# Designing a minibinder against a heavy-metal resistance protein

The target is a heavy-metal resistance protein from Bacteroidota.

Target sequence: MLGKIWFIAIILLGSLSVRAQDCLLGIGVENTEIIIKTFQLNESQIATMEALRGELSVNSKSLEDQIEKLLAEHPQSKEEDLITMGDKYKALQAQLIQVSIEADKSLLEAFNAKQYERYLELCKAAIRKPIFANPMEYETESKEE

Starting binder sequence: QEEEEEKLERLEELARELLQEVPEEAAAAARAGRRSRRRRRIAAQVIEILKKMAAFIIKRLAS

Structure prediction before any mutation:
């Protein structure tokens, strides 16, 4: 019974670091079936995810091109060269992480309240910082007090 | 002298941060499909940079 580890499979998709890292869905992975099954995405949400995957691929490719150019062309013979190149690499890698977070956030914004609550539970279990998103269902009828 | 200590501290910090990131990138690349070759290539290049950083740190500490 305790051997059922559906929640651990999601953690394996995102990243296994036991540090205070962002709780990524990881929609950019090649096989998204774990995401679909874990959150029981409907056809509209799957279509949204595939569109977001396409946009993420374009943005990521541009940043990866810049990273490869940096690592191939930047001087590396002096201590200061390594420091400068390391700083530039971190900035590009941070941008890569950010475009992944924004893609995951956009999918989370299409979740209903139960799907998002499940996401929060999985993030808490993995000791990860959840991506903040406002599920649209909460604002539909509460214009008034 | 103060500048040299600052550079060593910056280099150690960068190496530590890159060392934390490489295992996660390598694991993601191993599971990823068509883009994994590129990510593995980038991860390998970062590992080579880490080796160069370590060599400088060791040389500075051994002197």
């Amino acid at each position: 019974m305790l051997g059922k580890i559906w929640f651990i499979a999601i953690i394996l998709l995102g990243s296994l670091s036991v540090r205070a890292q962002d709780c990524l869905l990881g929609i950019g992975v090649e096989n998204t079936e774990i995401i679909i099954k874990t959150f029981q995405l409907n056809e509209s949400q799957i279509a949204t995810m595939e569109a977001l995957r396409g946009e993420l691929s374009v943005n990521s490719k541009s940043l990866e091109d810049q990273i490869e150019k940096l690592l191939a062309e930047h001087p590396q013979s002096k201590e200061e060269d390594l420091i400068t190149m390391g700083d530039k690499y971190k900035a590009l890698q941070a941008q890569l992480i950010q475009v992944s977070i924004e893609a995951d956030k956009s999918l989370l914004e299409a979740f209903n309240a139960k799907q998002y609550e499940r996401y929060l539970e999985l993030c808490k279990a993995a000791i990860r910082k959840p991506i903040f998103a406002n599920p649209m269902e909460y604002e539909t009828e509460s214009k008034e007090e | 002298q103060e500048e040299e200590e600052e550079k060593l501290e910056r280099l150690e910090e960068l190496a530590r941060e890159l060392l934390q990131e490489v295992p996660e990138e390598a694991a993601a690349a191993a599971r990823a499909g068509r883009r994994s070759r590129r990510r593995r290539r980038i991860a390998a290049q970062v590992i080579e940079i880490l080796k160069k950083m370590a060599a400088f740190i060791i040389k500075r500490l051994a002197s």

Every structure and binding outcome described here is computed, not measured.

## The helix faces and the target's acidic patch

Scoring the binder mutations Leu18Gln and Arg41His together places their predicted binding below that of the starting design, which remains the current lead. In the lead, binder Leu18 rests against target Tyr89, and binder Arg41 forms a salt bridge with target Glu68. Glutamine is more polar than leucine and histidine is usually uncharged, so either contact could suffer. The candidate cannot be placed reliably on the target, however, which leaves no new contacts to inspect.

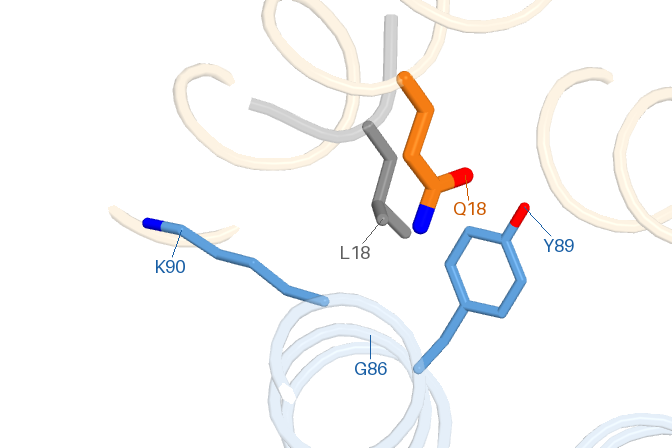
Leu18Gln, with the old side chain in gray, the new one in orange, and target Gly86, Tyr89 and Lys90 in blue. In every panel, a dashed line is a polar contact in that particular model; the text follows the consensus of the predictions, so the two can differ.

With Arg38Met, the modelled interaction is essentially undisturbed, and the lead stays. Binder Arg38 forms salt bridges with an acidic patch on the target, made of Glu64, Asp65 and Glu68, but also sits near the positive target Lys61. Methionine only packs against target Glu64, as binder Arg35 and Arg39 now do too. Less repulsion and this extra packing may offset the lost attraction.

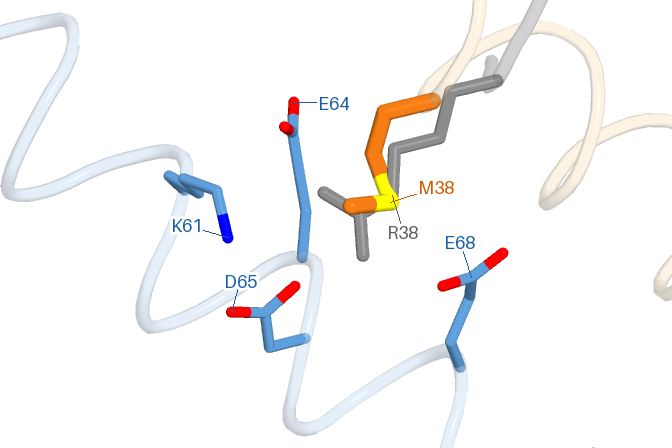
Arg38Met beside target Lys61, Glu64, Asp65 and Glu68.

Introduced together, Leu11Met, Arg38Gln and Arg60Tyr give a predicted affinity that is roughly conserved, and none is kept. Binder Met11 adds target Leu82 to leucine's contacts with target Glu79 and Ile83. Binder Gln38 trades salt bridges for hydrogen bonds to target Asp65 and Glu68, while binder Tyr60 gives up the bridge to target Glu79. The effects may cancel, or each may be small.

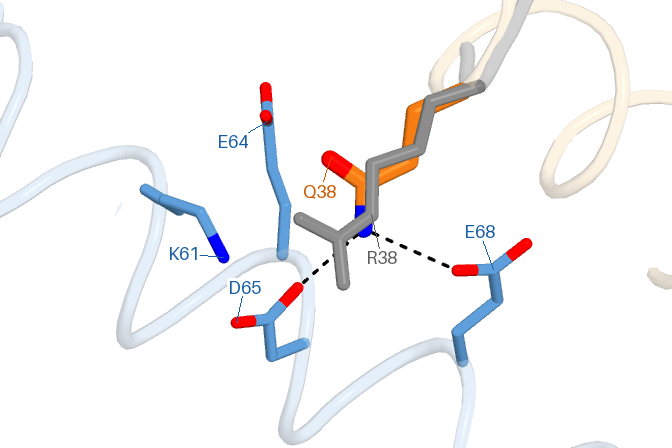
Arg38Gln with target Lys61, Glu64, Asp65 and Glu68.

The computed outcome for Ala32Met with Phe56His, compared with the current lead, is a gain, and both are carried forward. Binder Met32 only brushes the target loop from Gly28 to Glu30, where alanine grazed just the glutamate. Binder His56 keeps phenylalanine's packing against target Lys78, Glu79 and Leu82, and its polar ring may suit those partly charged surroundings. Elsewhere, binder Arg34 gains a backbone hydrogen bond with target Glu30, while binder Arg35 loses its bridge to target Glu64. Neither mutation can be credited alone.

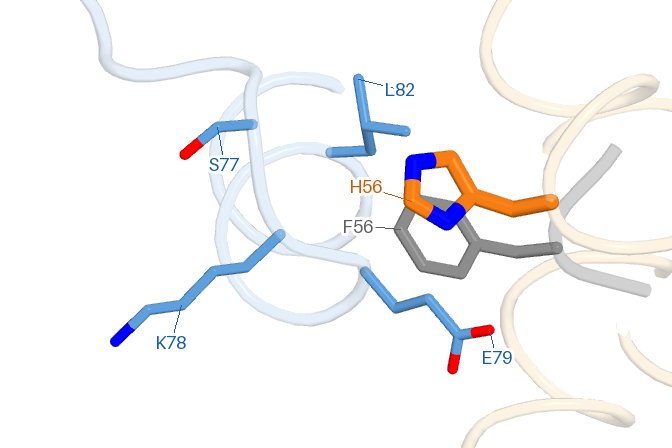
Phe56His among target Ser77, Lys78, Glu79 and Leu82.

## The nonpolar middle and its polar rim

Introduce Glu21Ser and Ile49Leu, and you get no real shift in predicted binding, so the lead is unchanged. Binder Glu21 merely skims target Tyr89, Lys90 and Gln93, and serine makes no lasting contact. Binder Ile49 lies against target Leu71 and Met85, whereas leucine, equal in size but differently branched, keeps only the methionine. With nearby packing both gained and lost, the interface seems to absorb this modest reshaping.

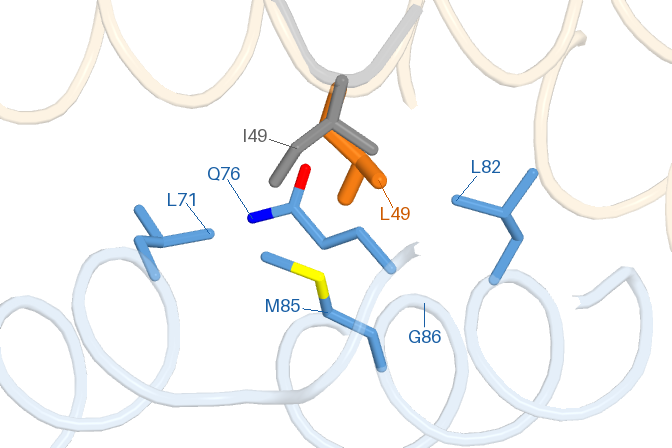
Ile49Leu with target Leu71, Leu82 and Met85.

Arg41Lys makes no appreciable difference to modelled complex formation and is set aside. Binder Arg41 pairs with target Glu68, which the shorter lysine hardly reaches, and binder Lys7 also slips off target Ile83. The salt bridge therefore appears to contribute little, as often happens at protein surfaces, where water competes for both charges.

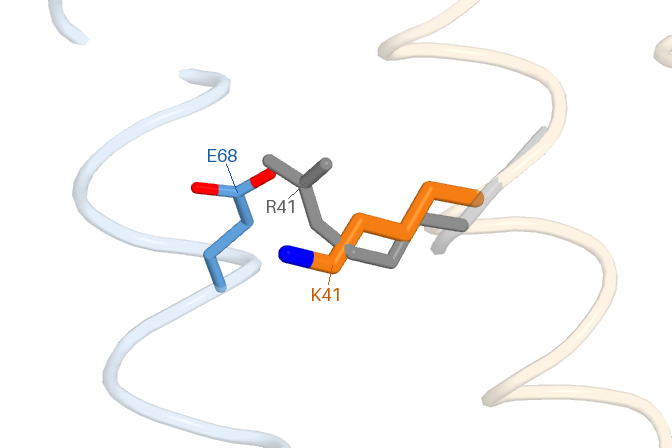
Arg41Lys next to target Glu68.

Scoring Glu25Asn against the target places it level with the current lead in predicted binding, and the lead stands. Binder Glu25 hydrogen-bonds to target Tyr89 and Gln93. The shorter, neutral asparagine retains only the bond to the glutamine, which suggests that the bond to the tyrosine is dispensable in this sequence.

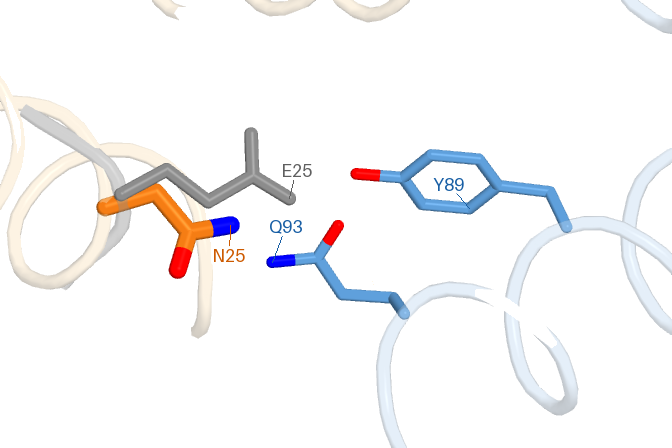
Glu25Asn with target Tyr89 and Gln93.

Due to Leu11Phe, Leu18Met and Arg60Thr, the modelled interaction is severely undermined, and all three are dropped. Binder Phe11 adds packing against target Leu82, and binder Met18 reaches target Gly86 as well as Tyr89. Meanwhile, binder Thr60 loses arginine's hold on target Glu79, binder Lys7 leaves target Ile83, and binder His56 leaves target Leu82. The bulky phenylalanine may displace its neighbors, though nothing isolates it. Touching more of the target at one position does not guarantee a better overall fit.

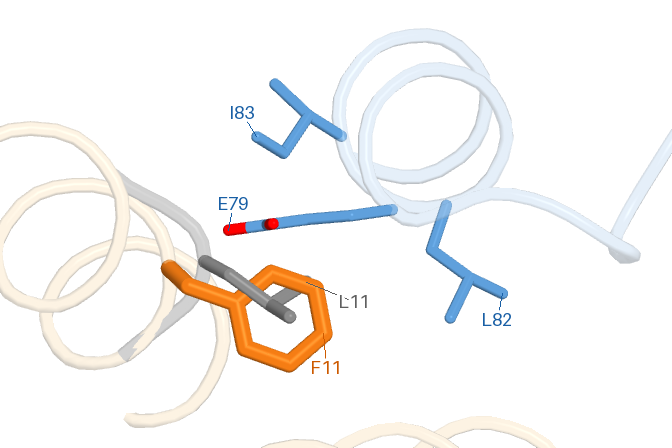
Leu11Phe beside target Glu79, Leu82 and Ile83.

Introduced into the binder, Gly33Lys and Ile49Trp give a predicted affinity that is badly compromised, so the lead stays. Beforehand, binder Gly33 sits in the loop between the helices, just grazing target Glu30, and binder Ile49 fits against target Leu71 and Met85. Afterward, no dependable arrangement of the complex emerges. Tryptophan may be too large for that space, or the loop may need backbone angles that glycine adopts more easily than lysine.

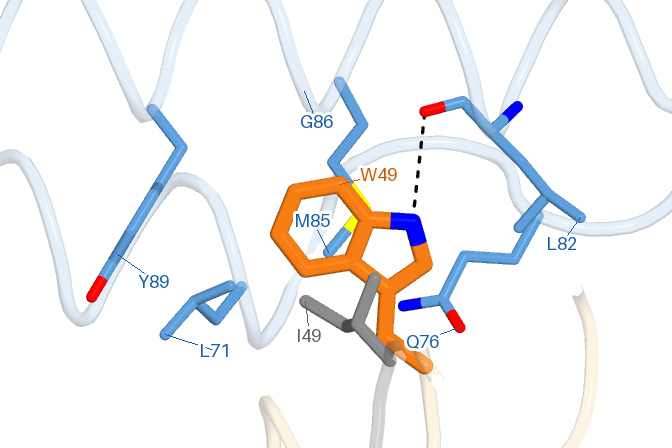
Ile49Trp among target Leu71, Leu82, Met85 and Tyr89.

## Charged and hydrogen-bonding edges

The predicted binding outcome for Arg10Asn, relative to the current lead, is a loss, and arginine is retained. Binder Arg10 forms a salt bridge with target Asp87, whereas asparagine, short and uncharged, only brushes target Ile83. The bridge between binder Lys7 and target Glu80 disappears too. Charge pairing along this edge of the first helix seems to matter.

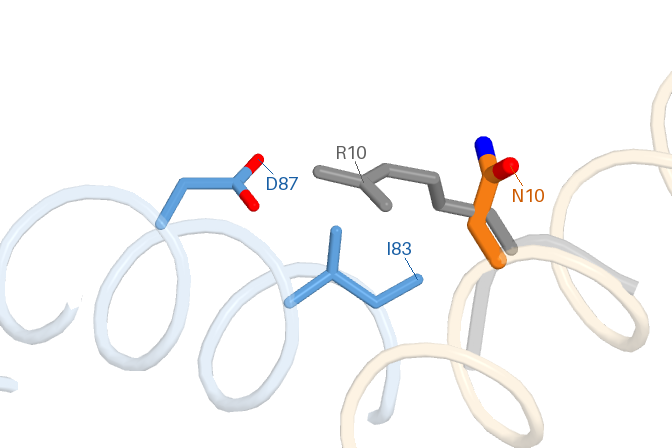
Arg10Asn with target Ile83 and Asp87.

Introduce Arg38Lys, and what you get is an improvement in computed binding and a new lead. Arginine bridges to target Glu64, Asp65 and Glu68; lysine bridges only to the aspartate, lies along both glutamates and comes near the like charge of target Lys61. These local contacts do not explain the gain. A new hydrogen bond between the backbones of binder Arg31 and target Glu30 suggests that the binder may settle better against the target's loop.

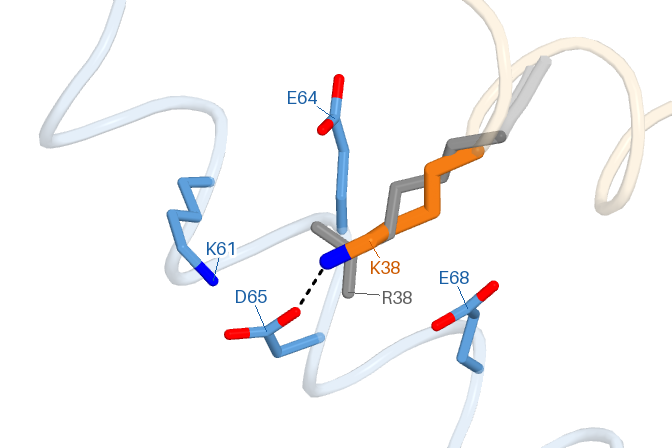
Arg38Lys beside target Lys61, Glu64, Asp65 and Glu68.

When Glu25Asn is made in this new lead, the consequence for modelled complex formation is a large loss, and the candidate is discarded. Binder Glu25 both packs against and hydrogen-bonds to target Gln93, while asparagine keeps just the hydrogen bond. So small a change hardly accounts for the result. The same mutation is about neutral before Arg38Lys, a warning that a prediction need not transfer between nearly identical sequences.

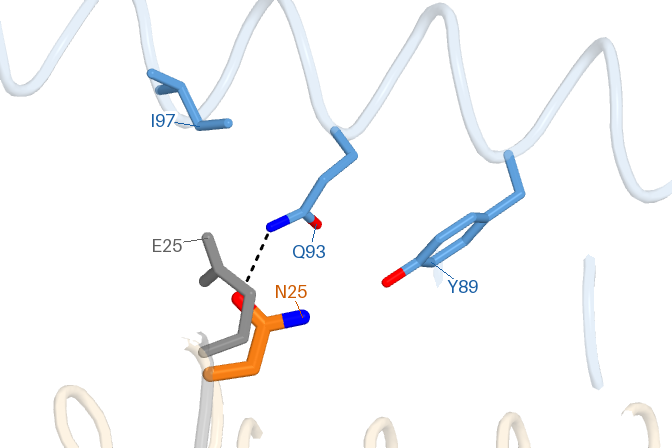
Glu25Asn near target Tyr89, Gln93 and Ile97.

## Along the target helix from Leu82 to Gln93

Scoring Glu12Ile, Leu14His and Met53Phe as a set puts predicted binding about level with the current lead, which stays. Binder position 12 has little target contact before and nothing steady after, and binder Phe53 covers target Leu82 as methionine did. Binder Leu14 lies against target Ile83, Gly86 and Lys90. Histidine loses the lysine contact but hydrogen-bonds to target Asp87 and the backbone of target Ile83. Having partners for its polar atoms may be what makes it acceptable here.

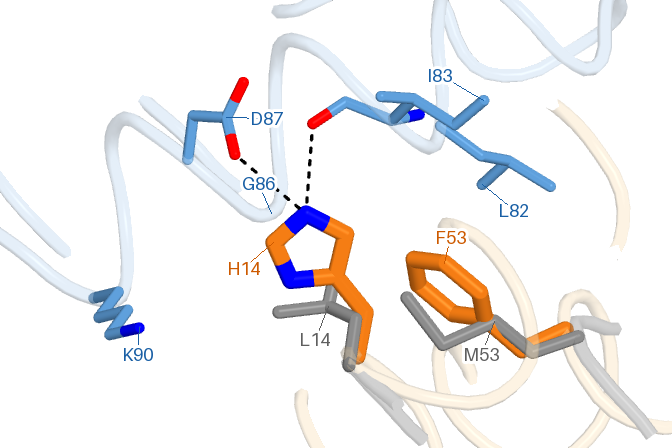
Leu14His and Met53Phe with target Leu82, Ile83, Gly86, Asp87 and Lys90.

Due to Glu25Asn, Arg41Asn and Ile49Val together, the predicted interaction is reinforced, and this candidate becomes the lead. Binder Asn25 now only skims target Tyr89 and Gln93, binder Asn41 gives up the bridge to target Glu68, and binder Val49 keeps isoleucine's contact with target Met85. The contacts offer no clear reason for a gain. The smaller valine might let the helices sit more comfortably, but it is not tested alone. Notice that Glu25Asn, very costly by itself in the same lead, is carried forward in this company.

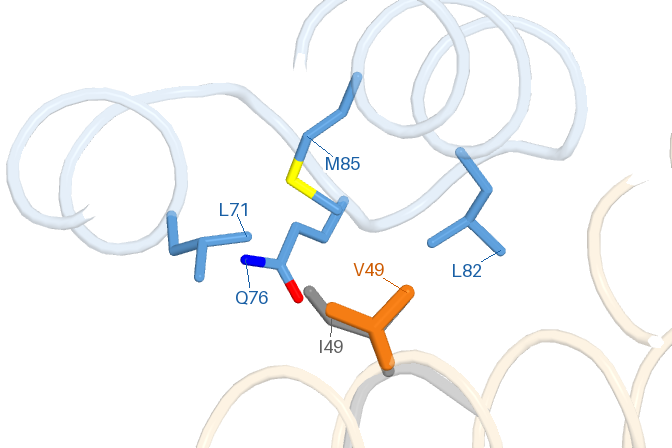
Ile49Val with target Leu71, Gln76, Leu82 and Met85.

Placed in the binder, Glu21Ala gives a reduced predicted affinity and is not kept. Binder Glu21 makes only glancing contact with target Tyr89 and Gln93. Alanine packs against that tyrosine, and binder Asn25 gains a hydrogen bond to it. However, binder Leu14 loses target Lys90, and binder Glu24 loses its packing and hydrogen bond with target Gln21. The cost may come from these indirect shifts.

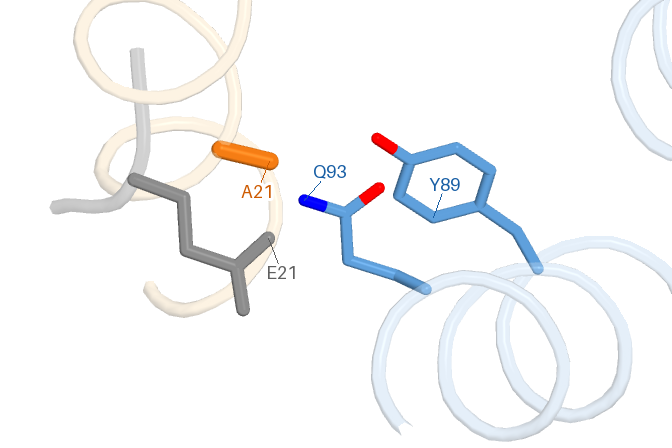
Glu21Ala beside target Tyr89 and Gln93.

The computed outcome for Leu18Gln on its own, measured against the current lead's prediction, is a loss, so leucine stays. Both side chains lie against target Tyr89, but binder Leu14 again loses target Lys90. A polar amide is probably a poorer partner for the aromatic ring, since it must shed water without gaining a hydrogen bond to the target. This fits the earlier loss with Leu18Gln and Arg41His, although it does not clear the histidine.

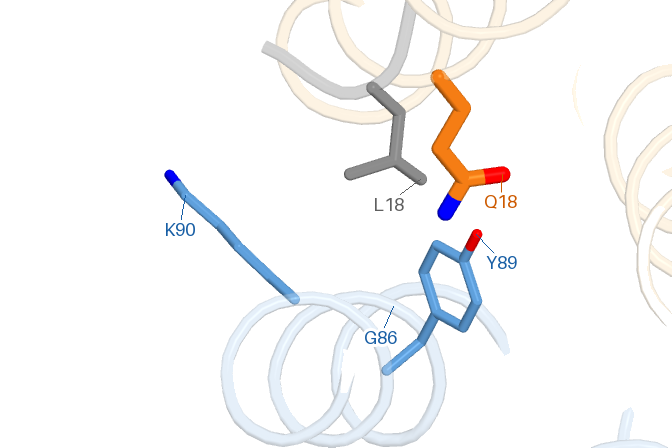
Leu18Gln with target Gly86, Tyr89 and Lys90.

Introduce Leu14Lys, and you get a steep decline in predicted binding, leaving the lead unchanged. Lysine stays against target Gly86 and forms a salt bridge with target Asp87, but abandons leucine's packing against target Ile83 and Lys90. Binder Arg10 loses its own bridge to that aspartate, and binder Lys7 comes away from target Ile83. The new charge pair seems simply to replace an existing one, at the price of nonpolar contact.

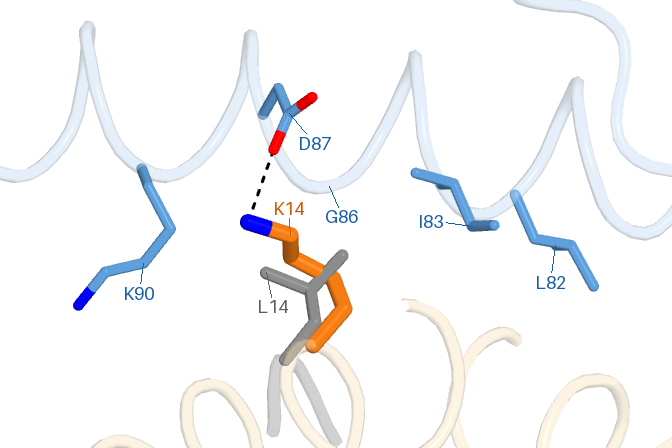
Leu14Lys among target Ile83, Gly86, Asp87 and Lys90.

For Ala43Ile, the consequence for modelled complex formation is a gain, and the mutation is kept. Neither alanine nor isoleucine at this position on the binder's second helix makes a lasting contact with the target, so direct contacts cannot explain it. The larger nonpolar side chain may improve packing within the binder and steady its binding face, but that is conjecture.

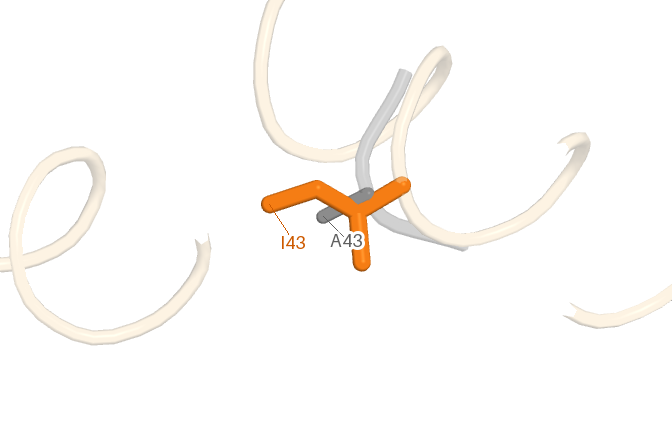
Ala43Ile, with no target residue near enough to be drawn.

## The interface as a whole

The best design carries Glu25Asn, Ala32Met, Arg38Lys, Arg41Asn, Ala43Ile, Ile49Val and Phe56His. It is predicted to bind far better than the starting design, and its interface is modelled with confidence.

Final binder sequence: QEEEEEKLERLEELARELLQEVPENAAAAARMGRRSRKRRNIIAQVIEVLKKMAAHIIKRLAS

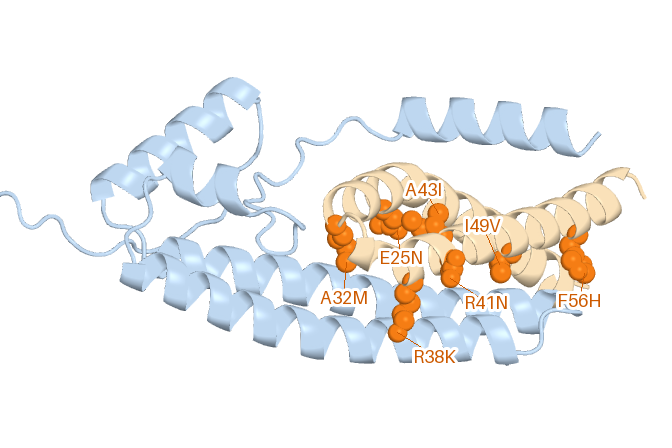
The whole final complex, with the target in pale blue, the binder in pale orange and the side chains that differ from the start as orange spheres.

The predictions favor a largely nonpolar center built from moderately sized side chains. On the first helix, binder Leu11, Leu14 and Leu18 cover target Ile83, Gly86 and Tyr89. On the second, binder Ile42, Val46, Val49 and Met53 meet target Ile67, Tyr89, Met85 and Leu82, respectively, although binder positions 42 and 46 are never varied. Binder position 49 accommodates valine, isoleucine or leucine, and histidine fits at binder position 56, where the surface turns polar. Away from the target, isoleucine is preferred to alanine at binder position 43.

Around that center, the predictions favor positive side chains facing the target's acids. The best-supported choices are binder Arg10 opposite target Asp87 and binder Lys38 opposite target Asp65, though neutral residues can stand in for the original Arg38. Binder Lys7, Arg39 and Arg60 also pair with target Glu80, Glu64 and Glu79, while the salt bridge from binder position 41 appears dispensable.

The predictions disfavor lysine at binder position 14, glutamine at 18, asparagine at 10 and alanine at 21. Large aromatics at binder positions 11 and 49, and replacement of binder Gly33, are suspect, but only on evidence from combined mutations. Asparagine at binder position 25 depends on the rest of the sequence, so it is best judged within the complete design that will carry it.